Fitting a minibinder to an M23 family metallopeptidase

This site mixes greasy and charged chemistry at close quarters. Valines and aromatic rings lie among several arginines, and a neighboring loop carries a tryptophan. A binder has to cover the nonpolar surfaces while accommodating charged groups that are costly to pull out of water.

The target is an M23 family metallopeptidase from an Acidimicrobiia bacterium, possibly a single domain of the full protein: MGFLMSLLITGCLAPPVEAPIVDPFRPPTCVWCPGNRGIEFGPTLGHDVLAASAGTVSFSGRVAGVLYVVLQHPDGTRTTYGGLLATERWRGEHVALGETVGTGGFTLHFGLRRGDDYLDPTPMLGRLARRARLVPVDGTPARPAGDQVRCVADGG

The starting design is a helical minibinder of 88 residues: MPAILEVLYEMLEYVRENGRDGADEALLEIYRRYRRKLSEADAQIVENLLWDLFMVIVDQKSSEKIIEALEEVIAALEARARRRRRRR

Structure prediction before any mutation:
Amino acid sequence: MGFLMSLLITGCLAPPVEAPIVDPFRPPTCVWCPGNRGIEFGPTLGHDVLAASAGTVSFSGRVAGVLYVVLQHPDGTRTTYGGLLATERWRGEHVALGETVGTGGFTLHFGLRRGDDYLDPTPMLGRLARRARLVPVDGTPARPAGDQVRCVADGG
Amino acid sequence: MPAILEVLYEMLEYVRENGRDGADEALLEIYRRYRRKLSEADAQIVENLLWDLFMVIVDQKSSEKIIEALEEVIAALEARARRRRRRR
């Protein structure tokens, strides 16, 4: 089972925002203990927050004054984008990899889970590659916008 | 009854009667009403619990998950109180 589980975990996630991680994954050890069921990026105020993987919006709204978007992914995982300043996303919308989920607030909470199990997203974060962004080398027209994630381990 | 148990029981009563609709605002308001009666340690317990309860709402899980979490903390705090009375 262990080696089959390793083979089944082949995807990776685009970083949702261009900012460093300022609080790591640290699940609480008891129901009232401090912790972090995801990771925090910051500072993120005004940053474009991007879908870490393609998915469908399963939640978009405020909870206790904090704005969240949640994406449900075909592989059975969900990603959570908390602490947004603004979002135009509605429940039911499809959002492609690297498309905007919203605008970052002061810090961004980013969570990954499967069912009720919270997972550390940090080792799954790859690099989001954008085309025709930096230098027009030969004057050819930019290709249509399309983002790809390159995993650090380059398993596929 | 200790103030922390009063706040948790009031939160539990709210969720049993109303489910998760509006629970984020209601539970926060209940906490704020009791805040000055709580020690800093007890306030931290309630705030950490509220974070987890808000995630139940974000994830659109059953309000029974909120009820279960509240019941677990209440039971733990009541057990601690019983042990302290025996040990004094």

Every structure and every change in binding described here comes from computation, with none measured in the lab.

At the outset, the binder's helix 3 makes most of the contacts, reaching from the target's Trp32 and Arg37 to its Val63, Tyr68 and Arg113. Helix 2 meets the target's Val63 and Ala64, and helix 4 lies against its Val31 and Trp32. Each new design is made from the working design, meaning the best so far, and compared with it.

1. With D24Y, predicted binding to the target drops. The binder's Asp24, in helix 2, rests against the target's Val63 and Ala64 and hydrogen bonds to the backbone of Ala64. Tyrosine still touches both residues but gives up the hydrogen bond, and the binder settles into a different position, with its Met55 leaving the target's Tyr68. Nonpolar contact seems a poor substitute for a small polar group that meets the backbone. Asp24 stays.

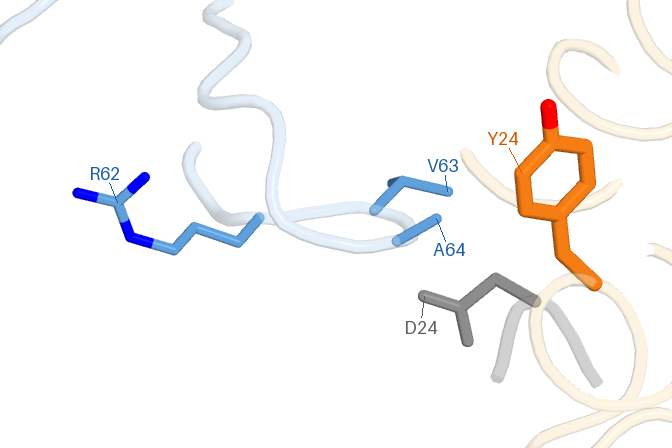
D24Y beside the target's Arg62, Val63 and Ala64, with the old side chain in gray, the new one in orange and target residues in blue. Each close-up shows one of several predicted models, with close polar atoms joined by dashes; the discussion ignores those that don't recur across predictions.

2. What D24T does is reduce predicted binding sharply. Threonine is small and polar, but it keeps neither the hydrogen bond to the target's Ala64 nor any other lasting contact. The binder moves again, and its Ile57 and Val58 lose hold of the target's Val63 and Tyr68, respectively. Both replacements forfeit the same hydrogen bond, which suggests that Asp24 helps fix the binder's position. The aspartate is kept.

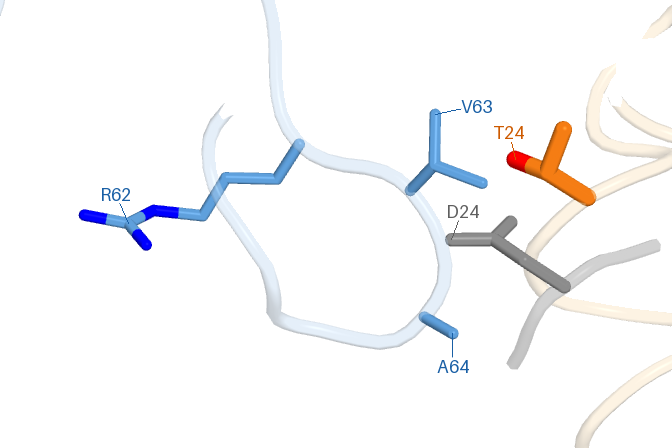
D24T with the target's Arg62, Val63 and Ala64.

3. Relative to the working design, L28V makes for a poorer binder in the prediction. Leu28, also in the binder's helix 2, only grazes the target's Ala64, while valine makes fuller contact with it. However, the binder shifts, its Val58 leaves the target's Val63, and its Asn48 loses a hydrogen bond to the backbone of the target's Trp32. Other contacts form, but apparently do not compensate. A shorter, beta-branched side chain may alter how the helices sit together, and Leu28 remains.

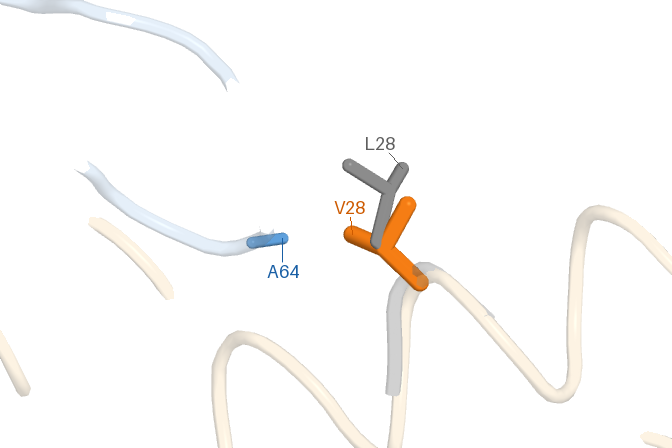
L28V near the target's Ala64, with the old binder laid onto the new pose.

4. The D59F+Q60P variant is predicted to bind far less tightly than the working design. At the end of the binder's helix 3, Asp59 forms a salt bridge with the target's Arg113 and hydrogen bonds with its Arg78 and Tyr118. The binder's Gln60, in the following loop, lies against the target's own Phe59. The variant cannot be placed on the target with confidence, so there are no new contacts to interpret. Proline restricts the backbone and could distort this turn, but the design cannot separate the two substitutions. Neither is carried forward.

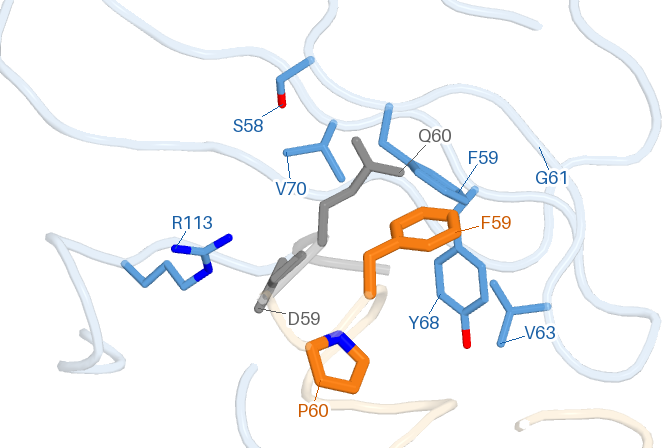
D59F+Q60P laid onto the earlier design's pose, with target residues including Phe59, Val63, Tyr68, Val70 and Arg113.

5. Given K61E+L77F, predicted binding rises. The binder's Lys61, in the loop after helix 3, pairs with the target's Asp116 but sits close to the like charge of its Arg113. Glutamate reverses the arrangement, forming salt bridges with the target's Arg78 and Arg113 while accepting Asp116 as an unfavorable neighbor. In helix 4, Leu77 has no lasting contact with the target, whereas phenylalanine reaches its Trp32. Better charge matching and added aromatic contact are both plausible causes, and neither is tested alone. This becomes the working design, with both substitutions.

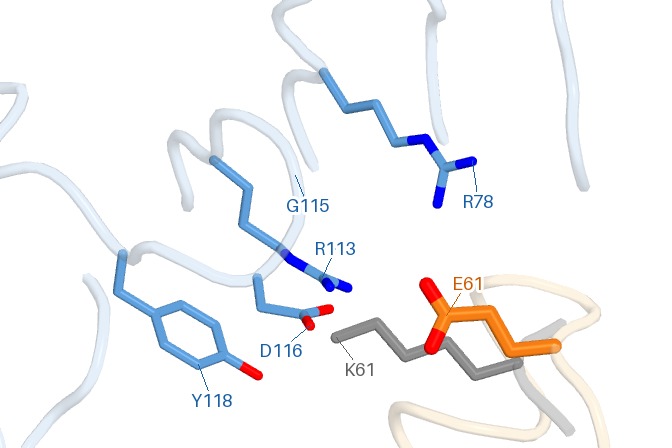
K61E among the target's Arg78, Arg113, Asp116 and Tyr118.

6. V58F leaves predicted binding essentially as it was. Val58, in the binder's helix 3, already nestles against the target's Phe59, Val63 and Tyr68. Phenylalanine keeps those neighbors and extends to the target's Val70, but farther along the helix the binder's Asn48 and Asp52 give up some of their contacts. The patch appears to have room for a ring without rewarding it, so Val58 stays.

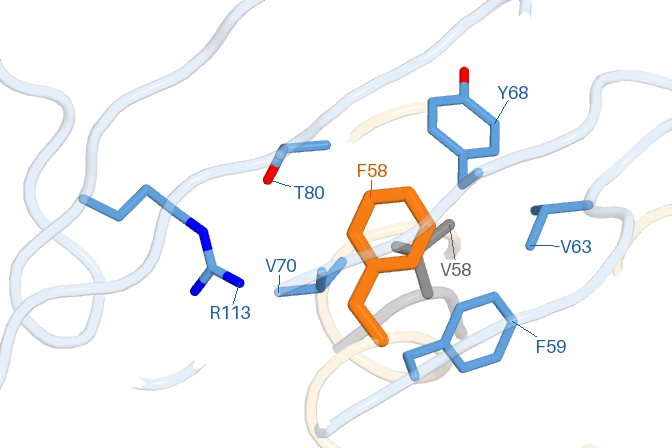
V58F with the target's Phe59, Val63, Tyr68, Val70, Thr80 and Arg113.

7. A69M yields a much poorer predicted binder than the working design. Ala69, in the binder's helix 4, just brushes the target's Val31, and methionine finds no stable partner on the target. Elsewhere, the binder's Val73 loses the target's Trp32, Asn48 loses Cys33, and Glu61 loses its salt bridge to Arg78. These scattered changes do not readily explain so large a drop. Ala69 is retained.

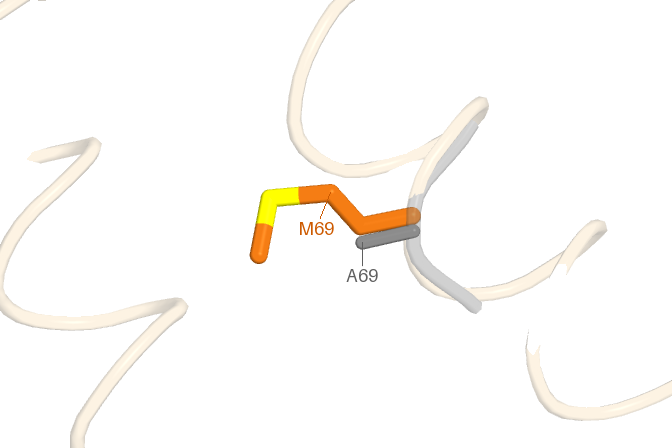
A69M with the old binder laid onto the new pose and no target residue close enough to be drawn.

8. The F54M+F77V variant is expected to bind much less tightly than the working design. Methionine at binder position 54 still touches the target's Val63 and Ala64, as the phenylalanine does, but valine at 77 hardly reaches the target's Trp32. The binder's Asn48 also loses its hold on the target's Trp32 and Cys33, and Glu61 parts from Arg78. Rigid rings may support the interface in ways that a contact alone does not reveal, though the loss cannot be assigned to either substitution. Both phenylalanines stay.

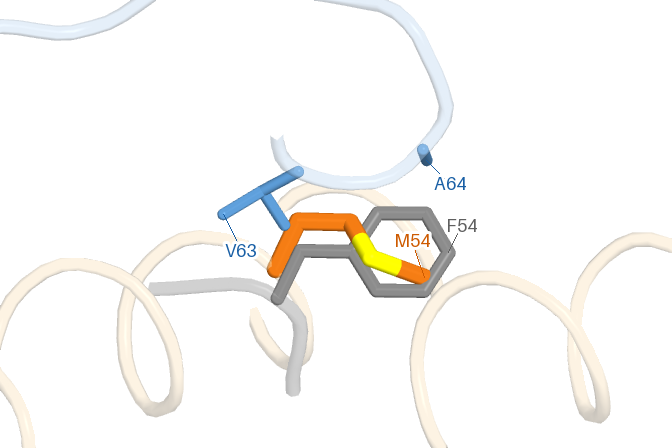
F54M against the target's Val63 and Ala64.

9. With E25M, predicted binding stays level. Glu25, in the binder's helix 2, skims the target's Ala64 and Gly65, and methionine settles more closely against Ala64. An alanine offers little surface to bury, which may be why the added nonpolar contact brings no clear gain. The working design keeps Glu25.

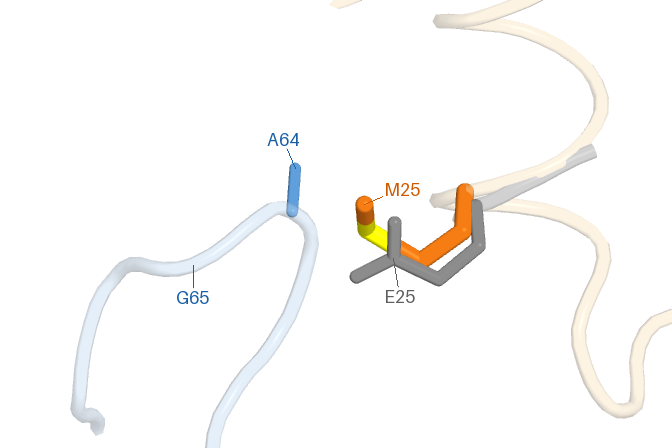
E25M beside the target's Ala64 and Gly65.

10. R20D does little to predicted binding. Position 20 lies in a binder loop, where neither arginine nor aspartate makes a persistent contact with the target. Even a charge reversal seems to matter little away from the interface, and Arg20 stays.

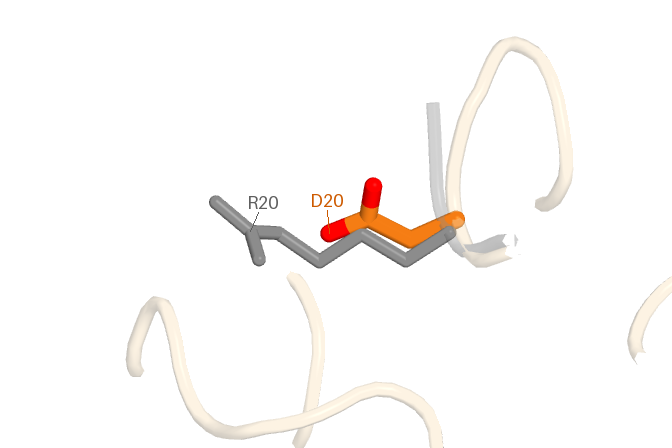
R20D, with no target residue near enough to be drawn.

11. Relative to the working design, D59F makes for a better predicted binder. By this point the binder's Asp59 forms salt bridges with the target's Arg78 and Arg113. Phenylalanine gives these up and lies against the target's Val70, Arg78, Arg113 and Tyr118. Arginine has a hydrocarbon stem and a flat charged tip, both of which can suit an aromatic ring. The binder's Glu61 loses Arg78 but still pairs with Arg113, so the site may prefer a ring and an acid to neighboring acids. The result casts suspicion on the proline in design 4, although that design also lacked Glu61 and Phe77. D59F joins the working design.

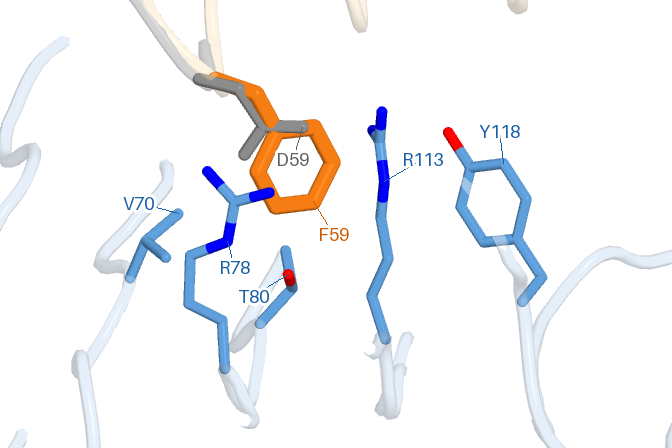
D59F among the target's Val70, Arg78, Thr80, Arg113 and Tyr118.

12. Taken alone, D52Y may well bind about as tightly as the working design, according to the prediction. Asp52, in the binder's helix 3, forms a salt bridge with the target's Arg37. Tyrosine replaces it with contact against Arg37 and Val31, while the binder's Trp51 slips away from the target's Arg37 and His109. Gains and losses seem to cancel, so trading an acid for a ring does not pay off beside every arginine. Asp52 is kept.

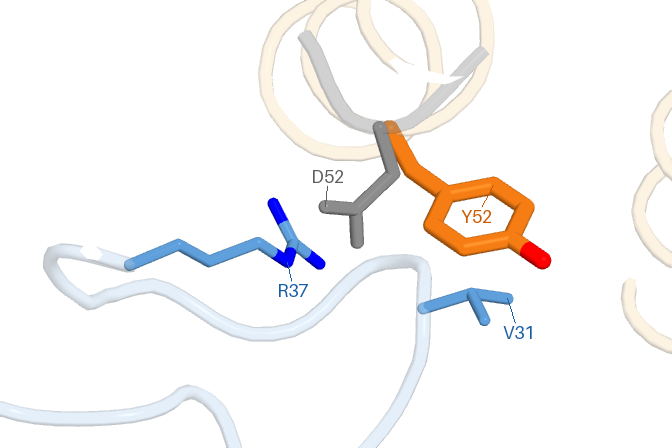
D52Y with the target's Val31 and Arg37.

13. Given A69D, predicted binding holds steady. Aspartate makes firmer contact with the target's Val31 than alanine does, but the binder's Asp52 loses its salt bridge to the target's Arg37, and Trp51 loses Arg37 and His109. In the present working design, position 69 can apparently take a larger, charged side chain, though with no clear benefit. Ala69 stays.

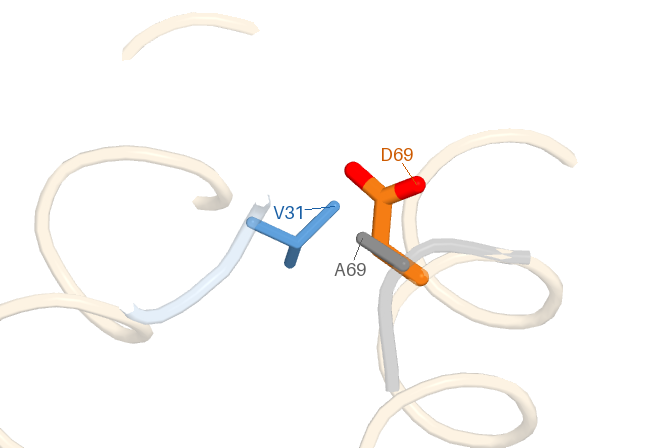
A69D next to the target's Val31.

14. Q60M+A69L leaves predicted binding about where it was. The binder's Gln60 now touches the target's Phe59 and hydrogen bonds to its Arg91, and methionine lies against both without the hydrogen bond. Leucine at 69 meets the target's Val31, as does the binder's Val73. Since leucine is accommodated here, bulk alone is an unlikely explanation for design 7, though the working design has changed since then. Neither substitution is adopted.

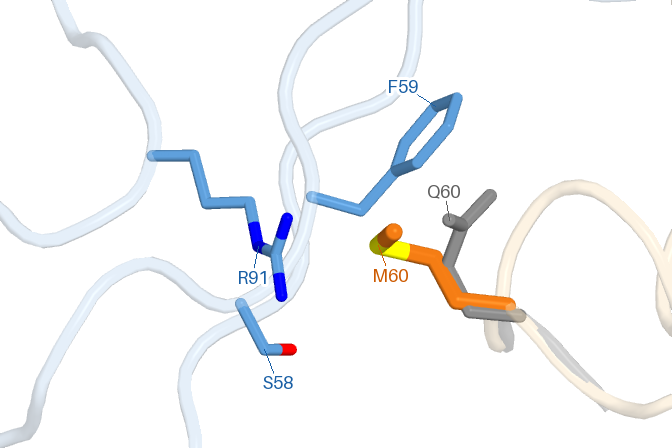
Q60M with the target's Ser58, Phe59 and Arg91.

15. F77I gives a predicted binder roughly equivalent to the working design. Isoleucine fails to keep the ring's contact with the target's Trp32, and the binder's Glu72 loses Val31. The contact made by Phe77 therefore looks dispensable, at least with the binder's Phe59 in place. This hints that K61E matters more in design 5, and F54M in design 8, although neither is isolated. Phe77 remains.

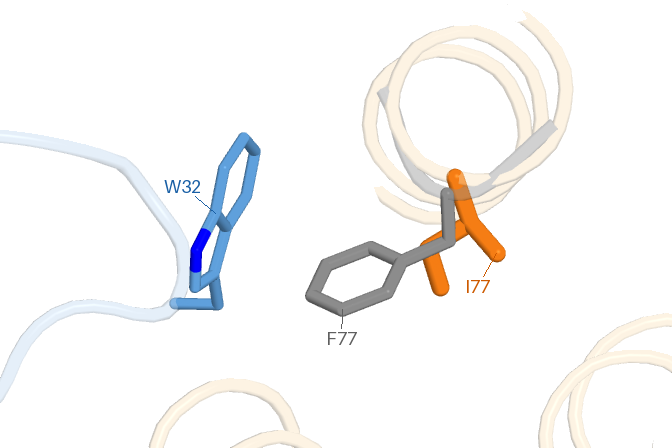
F77I near the target's Trp32.

16. On its own, Q60L is expected to bind about as tightly as the working design. Like methionine, leucine rests against the target's Phe59 and Arg91 and gives up glutamine's hydrogen bond. Nonpolar contact appears to serve just as well at this loop position. Gln60 is retained.

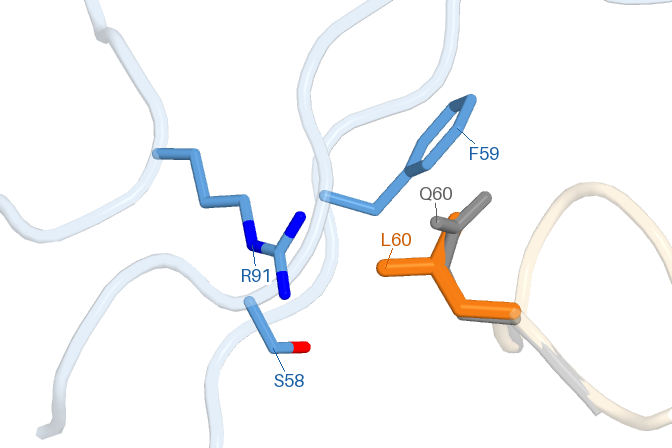
Q60L with the target's Ser58, Phe59 and Arg91.

17. With I45V, predicted binding stays level. Isoleucine and valine both lie against the target's Trp32 from the binder's helix 3, so the extra carbon of isoleucine probably contributes little. Ile45 stays.

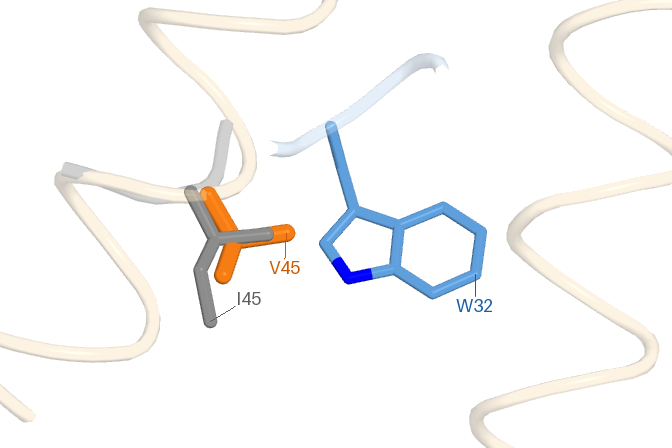
I45V against the target's Trp32.

The best design overall is design 11, which carries D59F+K61E+L77F. It is predicted to bind far better than the starting design, and its interface is modelled with confidence.

Its sequence is: MPAILEVLYEMLEYVRENGRDGADEALLEIYRRYRRKLSEADAQIVENLLWDLFMVIVFQESSEKIIEALEEVIAAFEARARRRRRRR

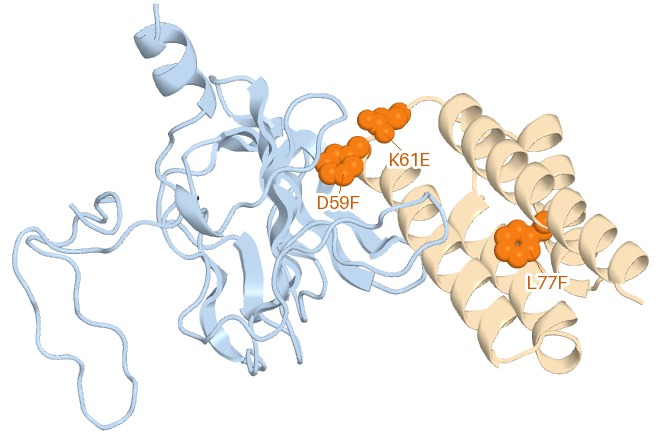
The final complex, with the target in pale blue, the binder in pale orange and the side chains that differ from the start as orange spheres.

For this target, the predictions favor an aromatic ring at binder position 59, set among the target's Val70, Arg78, Arg113 and Tyr118. That is the only gain traced to a single substitution, and it comes with a glutamate at 61 to pair with the target's Arg113. They also favor keeping Asp24 for its hydrogen bond to the backbone of the target's Ala64, with leucine nearby at 28.

The binder's Phe54, Met55, Ile57 and Val58 supply nonpolar cover for the target's Val63, Ala64 and Tyr68. Its Ile45, Asn48, Val73, Ala76 and Phe77 surround the target's Trp32, with Asn48 bonding to the backbone, while Trp51 and Asp52 meet the target's Arg37. The substitutions tried at binder positions 20, 25, 45, 52 and 58 make little difference to predicted binding, as do leucine at 60 and isoleucine at 77.

The predictions argue against tyrosine or threonine at 24, valine at 28 and methionine at 69, and against the combinations F54M+F77V and D59F+Q60P, where proline is the likelier culprit in the latter. They give little reason to add nonpolar bulk around the edges, where an extra contact repeatedly leaves computed binding no better.